# Editing an antibody Fv against an Hsp20-family protein

The target was an Hsp20/alpha crystallin family protein from an unclassified Haladaptatus, possibly a single domain of it. The site covered several strands and adjoining loops rich in acidic residues. All structures and outcomes here were computed, and remain plausible predictions that no measurement has checked.

Target sequence: MNKSRSDTDLHVARYEYESGWVVAVDLLELAIDTEYVTVDYLEEEAVIGIDTPTLKTEIDLTLPEQEAEHRFNNGVLVIKNVT

Starting Fv: VH: DVQLQESGPSLVKPSQTLSLTCSVTGDSISSDKGSWIRKFPGNRLEYMGYVRNKDKTKYNPSLKSRISITRDTSKNQYYLDLNSVTTEDTATYYCANGLDYYWGQGTLVTVSA VL: DIVLTQSPATLSVTPGNSVSLSCRASQSIDYNLHWYQQKSHESPRLLIKFAKRLESGIPSRFSGSGSGTDFTLSINSVETEDFGMYFCQQSYNGLATFGGGTKLEIK

Predicted structure:
């Protein structure tokens, strides 16, 4: 059964500290395998693409700056400033 | 289902603007992403850029000063404009959508004096 | 730029045998690697997305593996319709790049 999950809650935490910032997106609570996730940067946004067998959607997140980088850590998408 | 078709001139003179149209049938482009990709002689592929919903664009830095990608959702079309072409812009040009899963058949554009 | 290096450039195979095609990325791209087939005068056709997910309608003799920097497309028991060009593409940060391709030809 294919289902869309575009209106499910996305858990996002935002942190700012002296020399940078972090935006953390918890994908594990939505059972989204990180293998199905892409991240694109456009202006001051991250466009998170999710393309699983049951969910295909894009989510825009506003970032503090234009330049950013990301990694996946234990089901969490971590987006941060470039140093 | 979804089909894309490129159209435009097959021959363009150096220093002119190359303008191509991508016509999409089988689905609306209004919430999608439209990309342009070109294949040079020798089979090298280069991603040129995209336009997405709300007309947001992102371009390959090597082309940034010369490229414009636009769309018209009422005509269900994407457009490519590449300014100031040289013979090194000779390539087969493709449009693609849906995270580049559906590609057009491609159109060969030759830049020659 | 994320560089994708494909090897070999040309792979000659007798139908019925199996082959593996390599794509190596210049930095980790996790699973954001996709495989396409392109025959002469045709559109590229998506085979595998996200390194290992077989696209609907693609024969099961195709499979993908790898993550990070090293990726493999495998064709088990090559058929005559499989000859052509194969490209890898990354989607890690939104502007795709492509490998140089591997030509699969009859031996």
């Amino acid at each position: 059964m294919n289902k869309s999950r575009s209106d499910t809650d996305l858990h996002v935490a935002r942190y700012e500290y002296e020399s940078g910032w972090v935006v953390a997106v918890d994908l594990l609570e939505l059972a989204i395998d990180t293998e199905y996730v892409t991240v694109d940067y456009l202006e001051e946004e991250a466009v998170i693409g999710i393309d699983t067998p049951t969910l295909k959607t894009e989510i825009d997140l506003t970032l503090p700056e234009q330049e950013a980088e990301h990694r996946f850590n234990n089901g969490v998408l971590v987006i941060k400033n470039v140093t | 289902d979804v089909q894309l078709q490129e159209s435009g001139p097959s021959l363009v003179k150096p220093s002119q603007t190359l303008s191509l149209t991508c016509s999409v049938t089988g689905d609306s482009i209004s919430s999608d992403k439209g990309s342009w990709i070109r294949k040079f002689p020798g089979n090298r592929l280069e991603y040129m850029g995209y336009v997405r919903n709300k007309d947001k664009t992102k371009y390959n830095p090597s082309l940034k000063s010369r490229i414009s990608i636009t769309r018209d959702t009422s005509k269900n079309q994407y457009y490519l404009d590449l300014n100031s072409v040289t013979t090194e812009d000779t390539a087969t040009y493709y449009c693609a959508n849906g995270l580049d899963y559906y590609w057009g058949q491609g159109t060969l554009v030759t830049v020659s004096a | 730029d994320i560089v994708l290096t494909q090897s070999p450039a040309t792979l000659s195979v007798t139908p019925g045998n199996s082959v593996s095609l390599s794509c190596r990325a210049s930095q980790s791209i996790d699973y954001n690697l996709h495989w396409y087939q392109q025959k002469s005068h045709e559109s590229p056709r998506l085979l595998i997305k996200f390194a290992k997910r077989l696209e609907s309608g693609i024969p099961s003799r195709f499979s993908g593996s790898g993550s990070g920097t090293d990726f493999t497309l495998s064709i088990n028991s090559v058929e005559t319709e499989d000859f052509g060009m194969y490209f890898c593409q990354q989607s890690y940060n939104g502007l795709a790049t492509f490998g140089g391709g591997t030509k699969l030809e009859i031996k």

Numbering runs sequentially along each chain. Binder residues are marked heavy or light, and all others belong to the target. Each mutant was made from, and compared with, the working design, meaning the best so far.

## Heavy-chain contacts on the acidic strands

The first edit was heavy K58->Y, in CDR-H2. The lysine had formed a salt bridge with D40, hydrogen-bonded to the Y41 backbone and rested against L42. This edit sharply reduced predicted binding, and the mutant found no reliable pose. A neutral ring probably could not replace the charge pairing with D40.

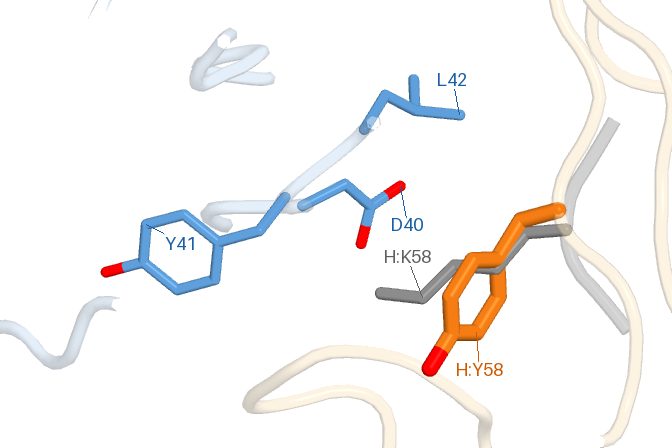
Heavy K58->Y near target D40, Y41 and L42, with the old side chain gray, the new one orange and target residues blue. These views use one predicted model apiece and draw its polar contacts as dashes; only those that persist from model to model count as bonds in the text.

Heavy Y101->R was paired with light Y31->F. The heavy tyrosine had hydrogen-bonded to D51, and the light one had lain against E35. With both edits in place, modelled binding was far weaker than for the working design. No dependable pose emerged to explain why, although arginine might have seemed a natural partner for D51.

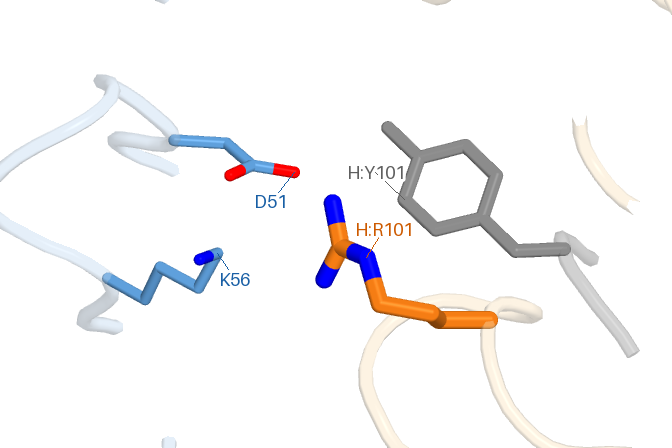
Heavy Y101->R near target D51 and K56.

Heavy Y50->R replaced a tyrosine that both touched and hydrogen-bonded to D40. Predicted affinity showed a steep decline, and the placement became uncertain. D40 already had heavy K58 as a partner, so another cation may have offered less than the ring's fit.

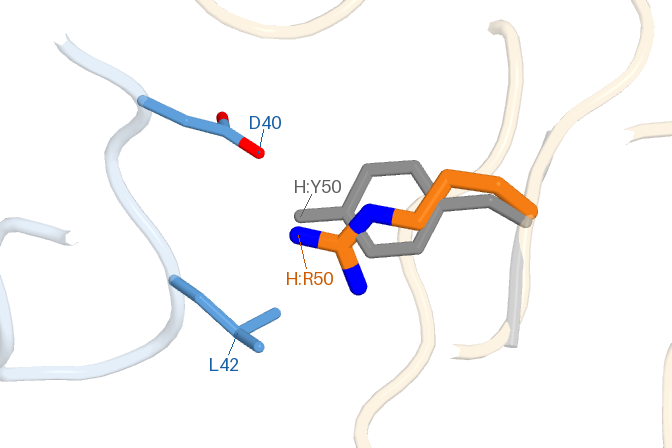
Heavy Y50->R, laid onto the earlier pose, near target D40 and L42.

Heavy R52->V came with light S91->L. The arginine had bridged E58 and D60 and leaned on V47, while the serine had grazed T38. The pair greatly reduced computed binding, leaving no trustworthy pose. Lost salt bridges were a plausible cause, though the leucine could also have caused crowding.

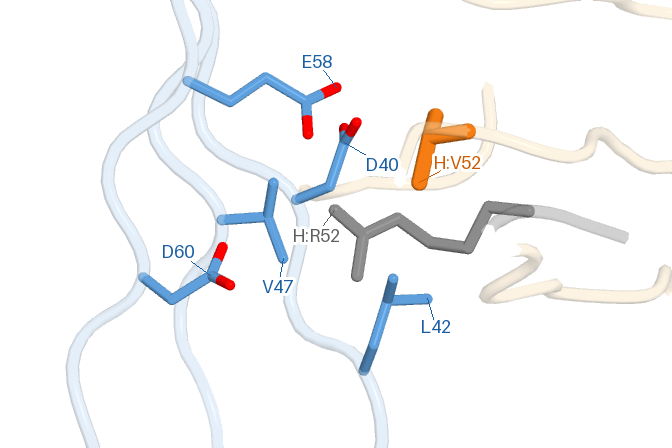
Heavy R52->V near target D40, L42, V47, E58 and D60.

## The light chain around E35

Light K49->Y and light K52->N replaced a framework lysine paired with D51 and a CDR-L2 lysine paired with E35. Predicted binding was about the same as for the working design, which was retained. The pose shifted: light Y49 met E35, light N52 had no lasting contact, and light F50 left T38 and D51. New salt bridges, heavy D32 to K56 and light R53 to D33, may have offset the losses.

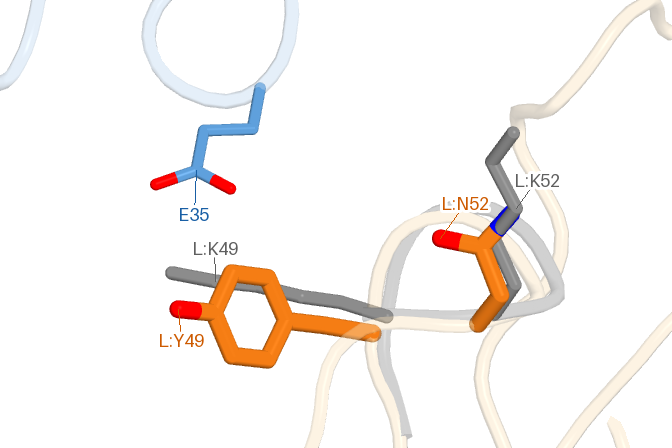
Light K49->Y and K52->N near target E35, with the old binder laid onto the new pose.

Heavy S31->D accompanied light N32->K. The serine had no regular partner, and the asparagine had only brushed V37 and T38. Predicted affinity improved, and this mutant became the working design. Light K32 hydrogen-bonded to the T34 and V37 backbones and lay against T38, while heavy D31 still had no regular partner. Elsewhere, heavy K33 paired with E58 and light Y92 lost its hydrogen bond to H70. The lysine's reach to backbone carbonyls was the likelier benefit, but neither edit was tested alone.

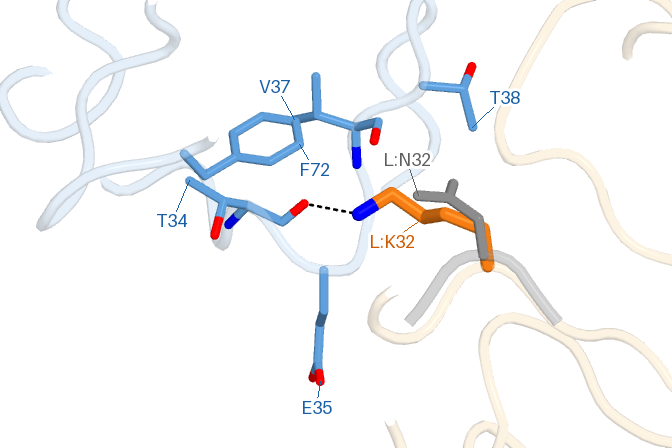
Light N32->K near target T34, E35, V37, T38 and F72.

## The CDR3 loops and their neighbours

Light Y92->S and light G94->I altered CDR-L3 residues that now only skimmed V39 and D40, respectively. Together they strongly reduced predicted binding, and no convincing pose remained. Such faint contacts explained little; the loop may have needed the ring's bulk or glycine's flexibility.

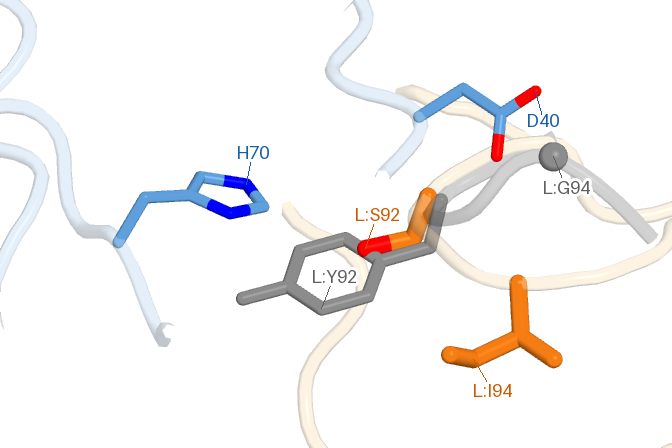
Light G94->I and Y92->S, laid onto the earlier pose, near target D40 and H70.

Heavy L99->E was combined with light Y31->W. The leucine had grazed D51, K56 and E58, and the tyrosine had rested on E35. Modelled binding was weaker than for the working design. In a shifted pose, heavy E99 only brushed T38, light W31 covered T34, E35 and F72, and the salt bridges from heavy K33 to E58 and heavy R52 to D60 gave way to others. The acidic surface may have repelled the glutamate, or the tryptophan may have displaced the binder.

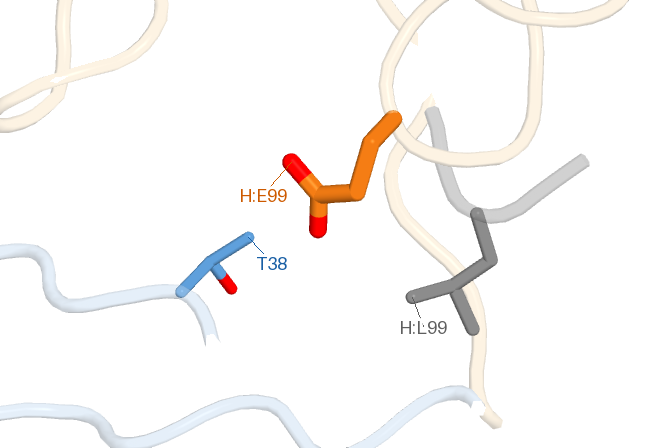
Heavy L99->E near target T38, with the old binder laid onto the new pose.

Heavy N53->I came with light K32->M. The asparagine had no consistent contact, whereas the lysine bonded to the T34 and V37 backbones and touched T38. Computed affinity fell steeply, and the pose became unreliable. Methionine has similar length but cannot donate those hydrogen bonds, a likely cost, though the isoleucine may have contributed.

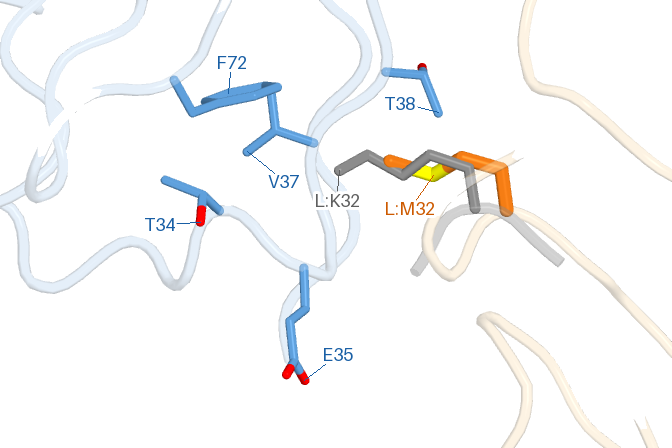
Light K32->M near target T34, E35, V37, T38 and F72.

Heavy D100->R and light Y31->L replaced an aspartate paired with K56 and the tyrosine against E35. These edits reduced predicted binding. The leucine still met E35, but the arginine found no stable partner, and light R53 lost its salt bridge to D51. Reversing the charge near K56 plausibly did the harm, although it was not isolated.

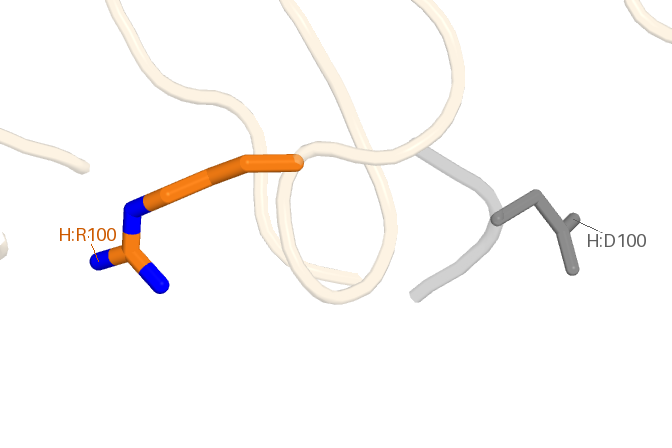
Heavy D100->R, with the old binder laid onto the new pose and no target residue close enough to draw.

Light Y92->W enlarged the ring that had skimmed V39. With this edit in place, predicted binding was far stronger, and the mutant became the working design. The tryptophan settled against H70 and F72, with a backbone hydrogen bond to H70. Light K32 also reached F72, while heavy K33 lost E58. The broader indole probably covered this ring-bearing patch better than tyrosine.

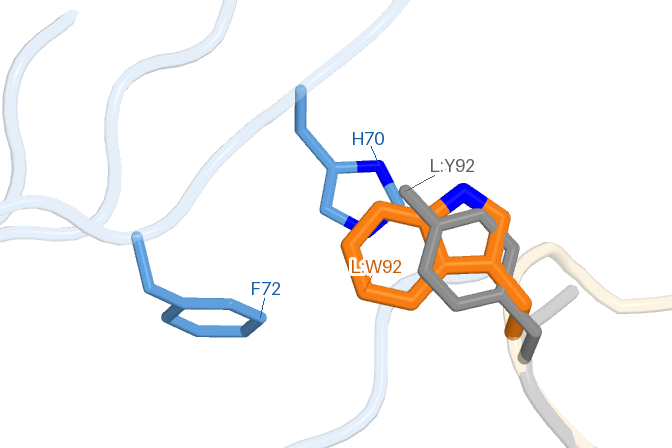
Light Y92->W near target H70 and F72.

## The flanks of the site and the surface around D51

Heavy K56->Y was paired with heavy D100->Q. The lysine had touched L42 and bridged to E45, and the aspartate had paired with K3 and target K56. Predicted affinity dropped far below that of the working design, with no credible pose. Both edits removed complementary charges, so either could have been responsible.

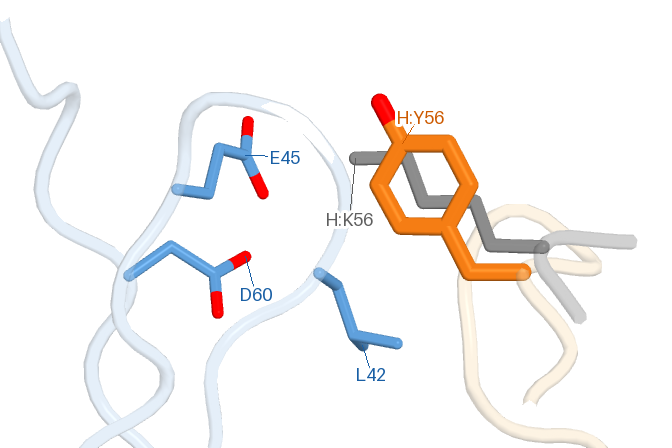
Heavy K56->Y near target L42, E45 and D60.

Light K32->D came with light F50->Y. The lysine had bonded to the T34 and V37 backbones and touched F72; the phenylalanine had spanned E35, Y36, T38 and D51. The pair greatly reduced modelled binding. The aspartate merely grazed V37 and T38, while the tyrosine gained a hydrogen bond to D51 but left E35 and Y36. As with methionine, losing the lysine's hydrogen-bond donor was a likely factor.

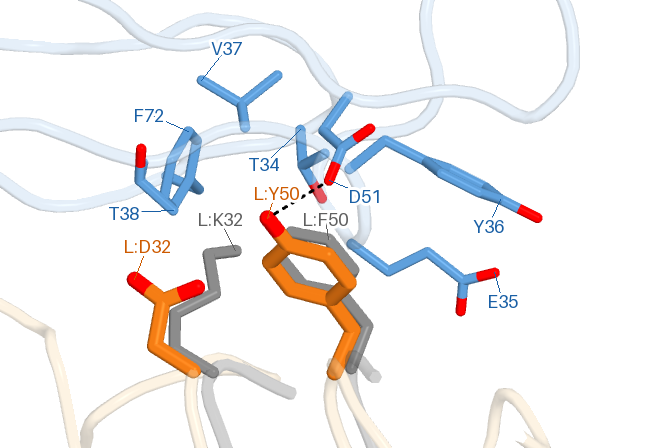
Light F50->Y and K32->D near target T34, E35, Y36, V37, T38, D51 and F72.

Heavy L99->W accompanied light Y31->H. The leucine now lay against K3 and E58, and the tyrosine against E35. Predicted binding was stronger, and this mutant became the working design. Heavy W99 spread across M1, K3, D51, K56, T57 and E58 and hydrogen-bonded to E58, while light H31 simply kept E35. The added coverage suggested that tryptophan mattered more, though no mutant separated the two.

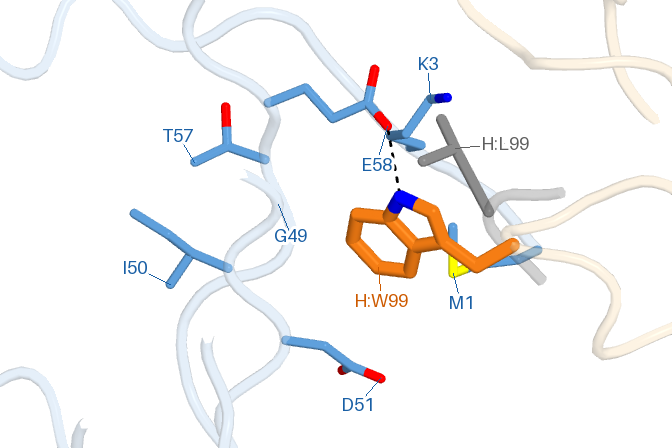
Heavy L99->W near target M1, K3, G49, I50, D51, T57 and E58.

Heavy D31->M was combined with heavy Y101->P. The aspartate had come to touch R5, while the tyrosine touched M1 and hydrogen-bonded to D51. Computed affinity declined sharply. The pose shifted, heavy M31 moved onto K56 and T57, heavy P101 had no lasting contact, and heavy W99 left K3. Proline removed the bond to D51 and may have distorted CDR-H3, though the methionine could have shared the blame.

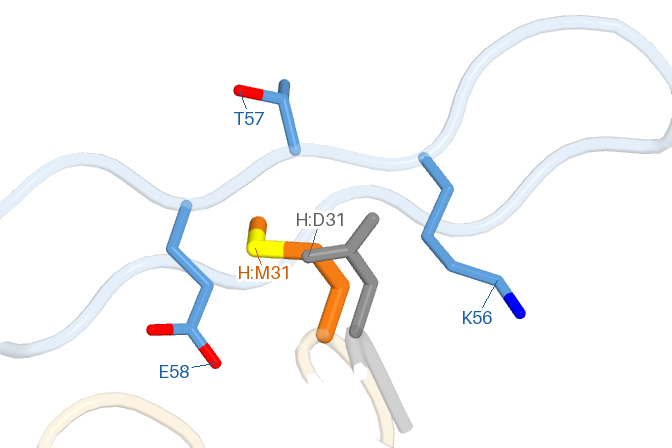
Heavy D31->M near target K56, T57 and E58, with the old binder laid onto the new pose.

## The whole interface

The best design carried heavy S31->D and L99->W with light Y31->H, N32->K and Y92->W. It was predicted to bind far better than the starting Fv, with a confidently modelled interface.

Final Fv: VH: DVQLQESGPSLVKPSQTLSLTCSVTGDSISDDKGSWIRKFPGNRLEYMGYVRNKDKTKYNPSLKSRISITRDTSKNQYYLDLNSVTTEDTATYYCANGWDYYWGQGTLVTVSA VL: DIVLTQSPATLSVTPGNSVSLSCRASQSIDHKLHWYQQKSHESPRLLIKFAKRLESGIPSRFSGSGSGTDFTLSINSVETEDFGMYFCQQSWNGLATFGGGTKLEIK

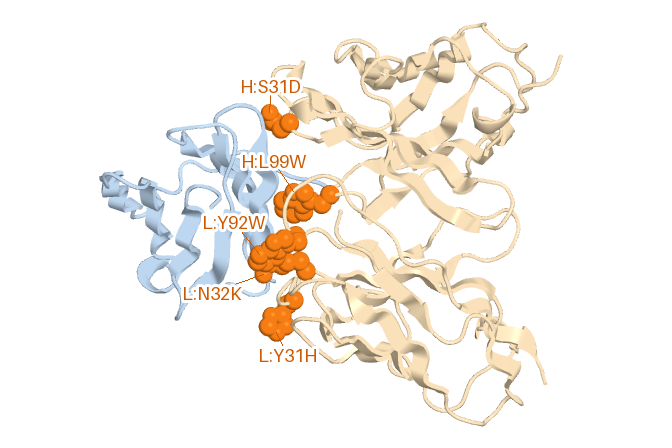
The final complex, with the target pale blue, the binder pale orange and side chains that differ from the start as orange spheres.

The predictions favored cationic heavy R52, K56 and K58 facing E58, E45 and D40, with heavy Y50 and Y101 hydrogen-bonding to D40 and D51. They favored a long, positive hydrogen-bond donor at light 32, and tryptophans at light 92, over H70 and F72, and at heavy 99, between K3 and E58. Light F50 and R53 held the surface around Y36 and D51, whereas light K49 and K52 appeared replaceable. Only heavy 50, heavy 58 and light 92 were tested singly, so the other preferences were less certain.

The predictions argued against stripping the CDR-H2 charges, removing the acid at heavy 100, adding one at heavy 99 or light 32, or shrinking light 92 while enlarging light 94. Positive charge was no general remedy on this acidic target: every mutant that introduced an arginine, at heavy 50, 100 or 101, was predicted to bind worse.